Scientist: The target is a zinc-dependent hydrolase with a beta-lactamase-like fold, from the Terrabacteria group, and the binder is a nanobody.

Target sequence: MPEIKWLGHGCFRIRGREAVILMDPVPPESGYTMARQQADIVTFSHAEDAEGPVLDQLQPGFRAVTGPGEYEIREVFITGIRTHAKSGAAEPRGYNTVYVVEFEDLVFCHLGDLDHALTEEQAESLNQIDILFIPVGGPPTLNAVQAVEVIGQLEPSVVIPMQFRTAEGDHQRETLERFLKEMGVDESEPVDRFSVKKSDLGESMRVVVLHP

Starting nanobody: EVQLVESGGGLVQPGGSLRLSCAASGVNFKLSPMGWFRQAPGKGREFVATHPNEYSSRRTNYADSVKGRFTISRDNAGNSVYLQMNSLRAEDTAVYYCLFKDRFPFRGKPGSEYWGQGTQVTVSS

Computed backbone of the complex, before any changes:
């Protein structure tokens, strides 16, 4: 069963039997330091990052996924869906790609730097998500109130918050406590890694907080 | 503590209408399903309608026997759920129960279902 580790900000590593997937390698300005990573597949919510400084921390030989479309790589099926900054000024890069990753019978969704609620059409195209990686730390991404709205639109089985303030980085972002309060969830102990198989998921929704 | 209080039941003639209300307290209901079940004399509880959460209306479901006649809705604050019942028939006679299904398994509340005490609806010619 795949193992999920949070490397900070929006960066997650999913390790499974057939592949290692790295999503949104840690940007240098986040405050996190990412150790050099080896992965088979790297997704980039912002295409320009695939040619930027994060490449210094990636071992060569990965397949880069840099935008919308459908991809099949090493038994991993990836769909990229483009979103735009709502105001045009909220994110200086303008475009964001949401990735749906089908891997080892699980459906992962990484929202990247999403900054507003989804359209009805977008929410319909993102149905049946098992594990959602969602920004909750406020501008330039979703704040806690907006994150709850998106979670209600998508109804994932597992919610993994990202891009909130930690001791290690994102020091100017909103706190995890604000998000948990808005969700109506008691604070839980963060874990270093998360693994689950499809058969262990029910109709309940879980919030899983990872350590960077 | 979760409390669900139904109201709005009563006696009505066939073809009439009633509006049931369920006031909920003690939890945040925004992301959790709420719904209605009913129990006719001598029968088990049967599903009537469910409303998934404040942000998603595409998962509102109805039993085939009430589709087109009953409408479930939710207060924008997420504290109450309603059942508008139109074109009532004798077979709609039952005790109607409000259901809250807590979607978040927190300490002390893992995936629990909560039921109201019920409100009687009688459709009599």
């Amino acid at each position: 069963m795949p193992e999920i580790k949070w490397l900070g900000h929006g960066c997650f590593r999913i390790r499974g039997r057939e592949a290692v997937i790295l999503m949104d390698p840690v940007p240098p300005e986040s405050g996190y330091t990412m150790a050099r990573q080896q992965a088979d597949i790297v997704t980039f919510s912002h295409a320009e990052d695939a040619e930027g400084p994060v490449l210094d921390q990636l071992q060569p030989g990965f397949r880069a996924v840099t935008g919308p479309g459908e991809y099949e790589i090493r038994e991993v099926f990836i769909t990229g869906i483009r979103t735009h900054a709502k105001s045009g000024a909220a994110e200086p890069r303008g475009y964001n790609t949401v990735y749906v990753v089908e891997f080892e019978d699980l459906v992962f969704c990484h929202l990247g730097d999403l900054d507003h609620a989804l359209t009805e059409e977008q929410a319909e195209s993102l149905n049946q998500i098992d594990i959602l990686f969602i920004p909750v730390g406020g501008p330039p991404t979703l704040n806690a109130v907006q994150a709850v709205e998106v979670i209600g639109q998508l109804e994932p089985s597992v919610v993994i918050p990202m891009q909130f303030r930690t001791a290690e980085g994102d020091h100017q972002r909103e706190t995890l406590e604000r998000f948990l309060k808005e969700m109506g969830v008691d604070e839980s102990e963060p874990v270093d890694r998360f693994s689950v198989k499809k058969s262990d998921l029910g109709e309940s929704m879980r919030v899983v907080v990872l350590h960077p | 503590e979760v409390q669900l209080v139904e109201s709005g039941g009563g006696l009505v003639q066939p073809g009439g209408s009633l509006r049931l209300s369920c006031a909920a307290s003690g939890v945040n209901f925004k992301l959790s399903p709420m719904g209605w079940f009913r129990q006719a004399p001598g029968k088990g509880r049967e599903f009537v309608a469910t409303h998934p959460n404040e942000y998603s209306s595409r998962r509102t479901n109805y039993a085939d026997s009430v589709k087109g006649r009953f409408t479930i809705s939710r207060d924008n604050a997420g504290n109450s759920v309603y059942l508008q019942m139109n074109s009532l028939r004798a077979e709609d006679t039952a005790v109607y129960y409000c259901l809250f299904k807590d979607r978040f398994p927190f300490r002390g509340k893992p995936g629990s279902e909560y039921w109201g005490q019920g409100t009687q609806v009688t459709v009599s010619s």

What is the site like?

Colleague: It combines helices and loops, with a hydrophobic patch at target V148, I151, M183, V185 and M205, and acidic residues nearby. All structures and binding outcomes here come from calculation, not from experiment. Numbering is sequential along each chain, and every residue we mention from 120 upward belongs to the target.

Scientist: The first candidate combines L31V, R59F and F104I. What do those nanobody residues touch, and what happens?

Colleague: L31 in CDR1 rests against target V148, I151 and M183, R59 in CDR2 forms a salt bridge with E155, and F104 in CDR3 covers M183, V185 and M205. The combination is predicted to weaken binding greatly. No reliable pose emerges, so I can only infer that smaller hydrophobic side chains, the lost charge, or both are responsible.

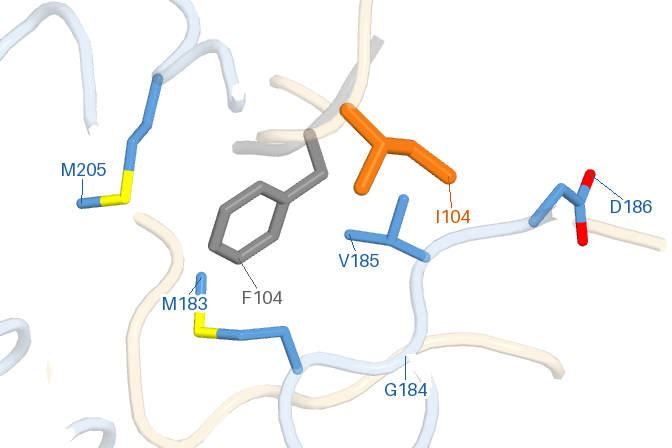
F104I is shown near target M183, V185 and M205, with the old side chain gray, the new one orange and target residues blue. The close-ups each come from a single predicted structure, whose polar contacts are dashed; some don't hold up in repeat predictions, and the text doesn't count them.

Scientist: What about N53L with F106W?

Colleague: N53 in CDR2 lies against target G152 and hydrogen-bonds to its backbone and to E155, while F106 in CDR3 has no steady partner. The pair is computed to be highly unfavorable, and the nanobody cannot be placed with confidence. Leucine's side chain cannot hydrogen-bond, a plausible cause, though tryptophan may contribute.

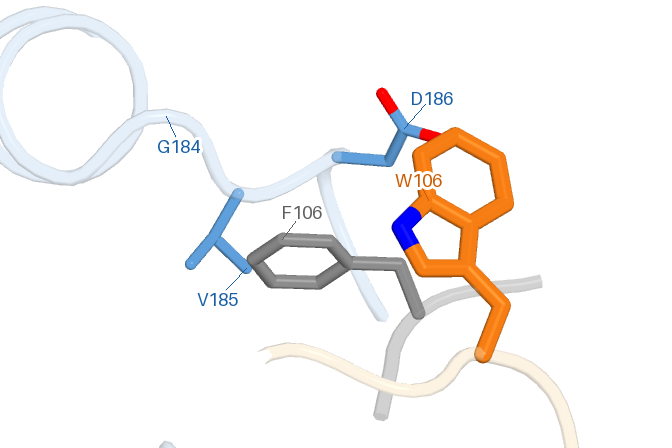
F106W is overlaid on the earlier design's pose, beside target G184, V185 and D186.

Scientist: And R103E alone?

Colleague: R103 in CDR3 makes a salt bridge with target E155, contacts S204 and M205, and pairs its backbone with that of M205. The mutation is predicted to weaken binding. The pose becomes uncertain, but glutamate probably meets repulsion from E155.

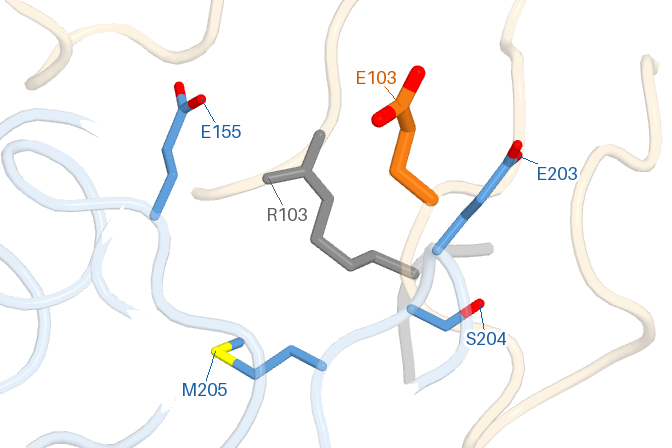
R103E is shown with target E155, E203, S204 and M205.

Scientist: How do S56T, R59T and K101F fare together?

Colleague: S56 in CDR2 grazes target G152 and E155, R59 pairs with E155, and K101 in CDR3 pairs with E203. This candidate is computed to be very unfavorable, with no dependable pose. Removing positive charges that face an acidic surface is the likely cost. The starting design remains our template, the best so far.

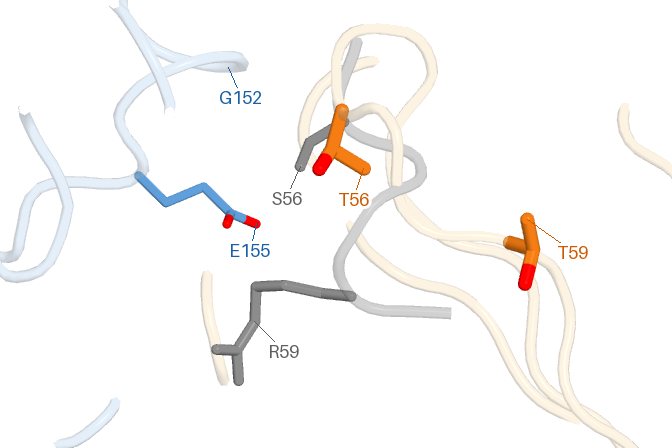
S56T and R59T appear beside target G152 and E155.

Scientist: What happens with F104L and F106R?

Colleague: F104 sits on target M183, V185 and M205, and F106 has no lasting contact. These mutations are predicted to strengthen binding, and both enter the template. L104 keeps V185 and M205, while R106 hydrogen-bonds to the backbone of target G184. Leucine may preserve enough packing while arginine adds a polar anchor, but their contributions cannot be separated.

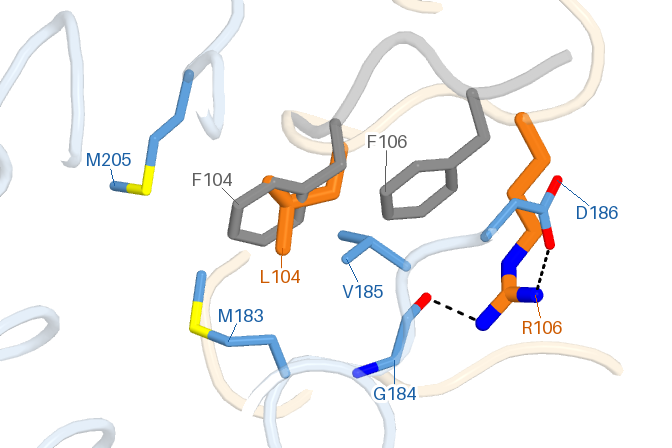
F104L and F106R are shown with target M183, G184, V185 and M205.

Scientist: From that template, what about L31I, R103G and L104F?

Colleague: L31 meets target V148, I151 and M183, R103 now holds only its backbone hydrogen bond to M205, and L104 touches V185 and M205. The set is predicted to weaken binding sharply, leaving no trustworthy pose. Glycine may loosen the loop, or isoleucine's branch near the backbone may fit poorly. Restoring phenylalanine could also matter.

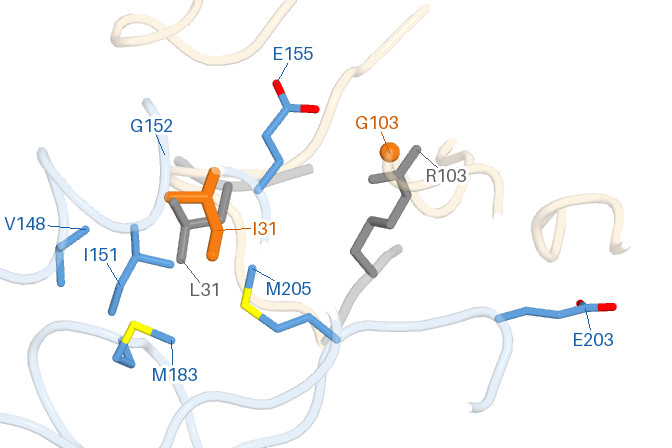
L31I and R103G appear with target V148, I151, E155, M183 and M205.

Scientist: How about P105E, K109I and E113N, all in CDR3?

Colleague: P105 leans on target S204, while K109 and E113 have no consistent partners. The candidate is computed to be favorable and becomes the template. E105 makes a backbone-to-backbone hydrogen bond with M205 and lies against R206, and nanobody N28 gains a hydrogen bond to the E182 backbone. Replacing proline frees a backbone NH, which may explain the gain, although the accompanying mutations could contribute.

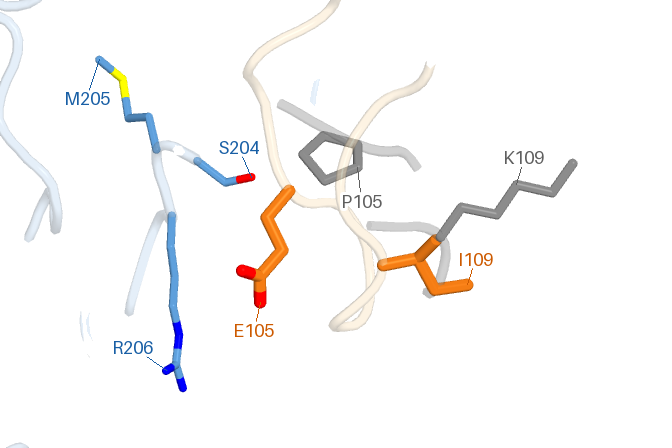
P105E and K109I are shown with target S204, M205 and R206.

Scientist: What do N53L, Y55S and R58Y do in CDR2?

Colleague: N53 hydrogen-bonds to target G152 and E155, Y55 spans V148, E149 and G152, and R58 brushes E124 and E155. Together they are predicted to weaken binding greatly. L53 rests on E155 without hydrogen bonds, S55 scarcely reaches G152, Y58 grazes E120, and nanobody K101 loses its salt bridge to E203. The loss of both polar anchoring and aromatic coverage around G152 is the likely reason.

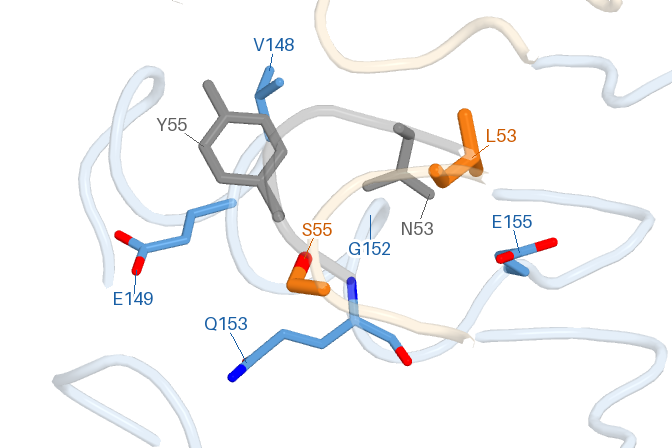
Y55S and N53L appear beside target V148, E149, G152 and E155.

Scientist: And N28K, S57T and R107N?

Colleague: N28 in CDR1 bonds to the target E182 backbone, S57 in CDR2 touches E120, and R107 in CDR3 lies against D186 in a salt bridge. The candidate is computed to be about neutral, so the template stays. K28, T57 and N107 make only glancing contact with G184, E120 and E187, respectively. The contacts don't explain why those losses cost so little.

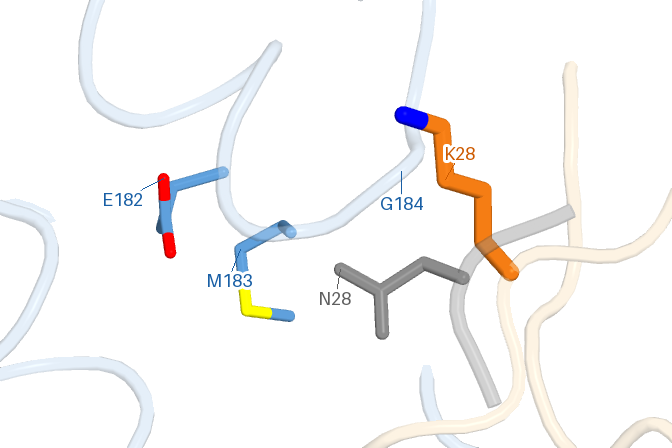
N28K is shown near target E182, M183 and G184.

Scientist: What comes of S57N, R58V and P110S?

Colleague: S57 contacts target E120, R58 skims E124 and E155, and P110 in CDR3 skims S204. This set is computed to be unfavorable. N57 leaves E120, while V58 and S110 just reach E124 and S204. Nanobody R107 loses its packing against D186, although R59 regains its E155 salt bridge and R103 settles against M205. These mixed changes point to no clear cause.

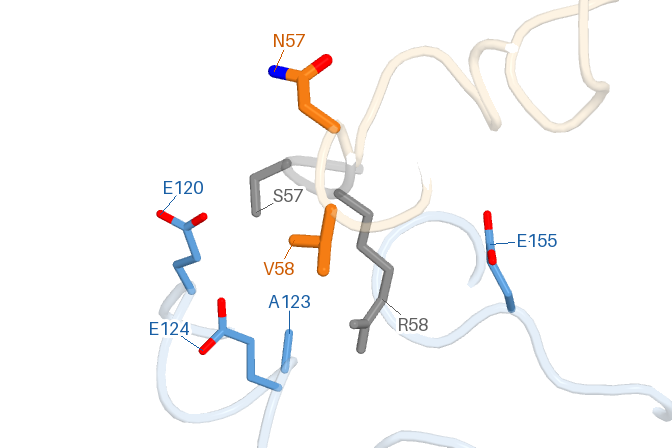
R58V and S57N appear with target E120, A123, E124 and E155.

Scientist: What about Y55K with S57K?

Colleague: Y55 covers target V148, E149 and G152, and S57 meets E120. The lysines are predicted to weaken binding substantially. K55 keeps only E149, K57 finds no stable partner, and nanobody R107 stops packing against D186. Positive charge near acidic residues apparently cannot replace the broad surface of a ring.

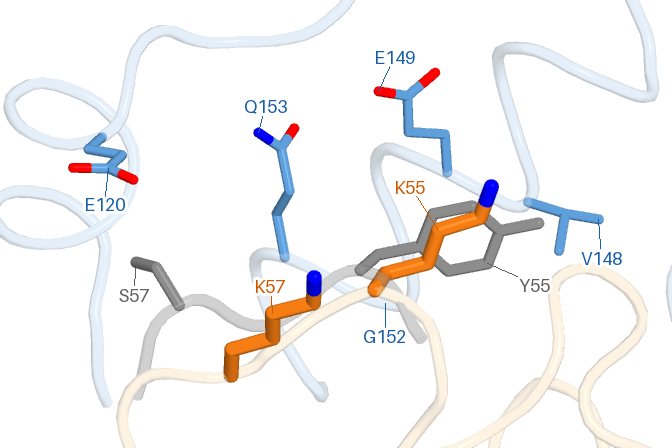
Y55K and S57K are shown with target E120, V148, E149 and G152.

Scientist: And Y55V with R106Y?

Colleague: Y55 has those same helix contacts, and R106 bonds to the target G184 backbone. The pair is computed to be unfavorable. V55 retains E149 and G152 but misses V148, and Y106 lies on D186 instead of bonding to G184. Nanobody R107 loses D186 and N28 loses its E182 bond, though R58 gains a hydrogen bond to the Q153 backbone and R59 a salt bridge to E155. Valine may be too short, and tyrosine may displace R107.

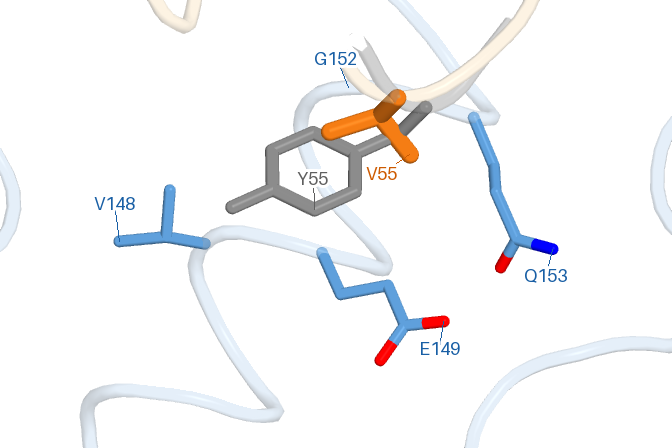
Y55V appears beside target V148, E149, G152 and Q153.

Scientist: What does R103G do by itself?

Colleague: In this template, R103 has both its salt bridge to target E155 and its backbone bond to M205. Glycine is predicted to weaken binding. The backbone bond survives, but the salt bridge goes, and nanobody R107 loses its hold on D186. Taken with R103E, this suggests that the arginine side chain matters, for its charge and perhaps for positioning the loop.

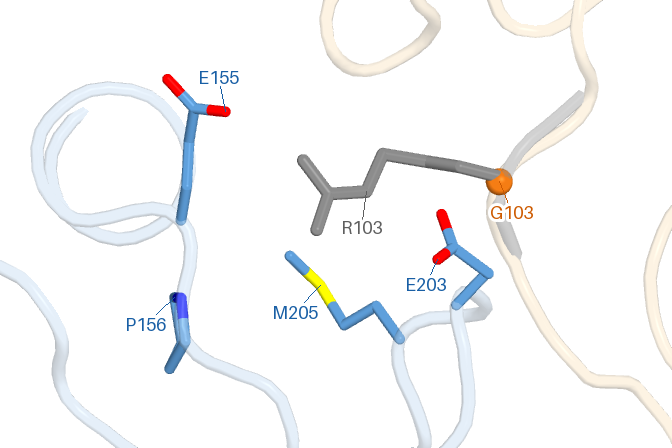
R103G is shown with target E155, E203 and M205.

Scientist: And S57D by itself?

Colleague: S57 rests against target E120. The mutation is predicted to strengthen binding and joins the template. D57 sits close to E120, a like charge, so that contact doesn't explain the gain. Elsewhere in the nanobody, R58 gains a hydrogen bond to the Q153 backbone, R59 a salt bridge to E155, and R103 packing against M205, while N28 loses its E182 bond. Aspartate may shift CDR2 so that the neighboring arginines engage better.

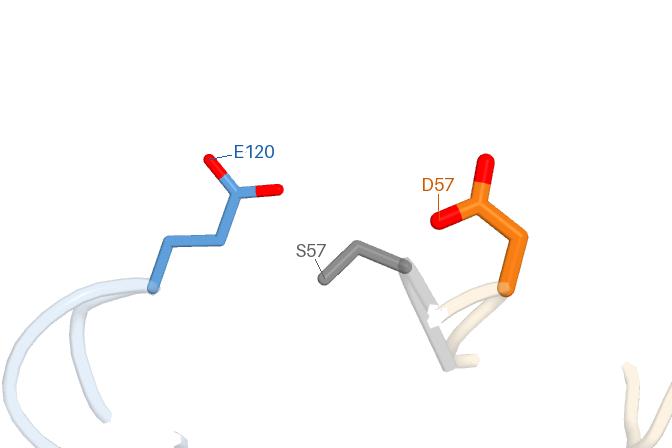
S57D appears next to target E120.

Scientist: What happens with L104R and R106Y?

Colleague: L104 now nestles against target M183, V185 and M205, and R106 bonds to the G184 backbone. The candidate is computed to be strongly unfavorable. R104 leaves the hydrophobic patch to touch G184 and bond to its backbone, while Y106 has no steady contact. Salt bridges from nanobody K30 to E182 and R107 to D186 disappear, as does R103's packing against M205. Uncovering the patch probably accounts for part of the loss.

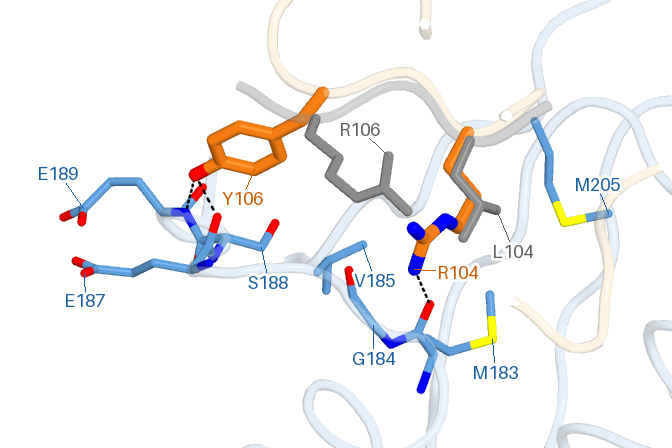
L104R and R106Y are shown with target M183, G184, V185 and M205.

Scientist: Which design comes out best overall?

Colleague: The template carrying S57D, F104L, P105E, F106R, K109I and E113N. Together, these mutations are predicted to strengthen binding greatly over the start.

Final nanobody: EVQLVESGGGLVQPGGSLRLSCAASGVNFKLSPMGWFRQAPGKGREFVATHPNEYSDRRTNYADSVKGRFTISRDNAGNSVYLQMNSLRAEDTAVYYCLFKDRLERRGIPGSNYWGQGTQVTVSS

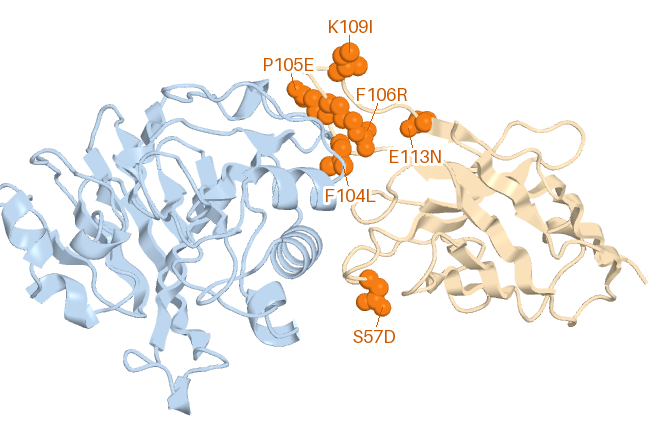
The final complex shows the target in pale blue and the nanobody in pale orange, with side chains that differ from the start as orange spheres.

Scientist: So what does this target want from a binder?

Colleague: The predictions favor a covered hydrophobic patch with polar anchors around it. Leucines at nanobody positions 31 and 104 cover the patch, a broad aromatic ring at 55 lies along the target helix, and asparagine at 53 hydrogen-bonds to G152 and E155. In CDR3, they favor arginine at 103 facing E155, a backbone at 105 able to pair with M205, and arginine at 106 reaching G184. Nanobody K30, R59 and R107 add salt bridges, though R107 seems dispensable, and aspartate at 57 appears to help indirectly.

They disfavor candidates that replace the ring at 55 with a small or charged side chain, put leucine at 53, remove arginine at 59 or 103, or bring charge to 104. Only positions 57 and 103 have single mutations behind them, so the other preferences are less certain. Although the site is acidic, the predictions favor well-placed charges over simply adding positive ones.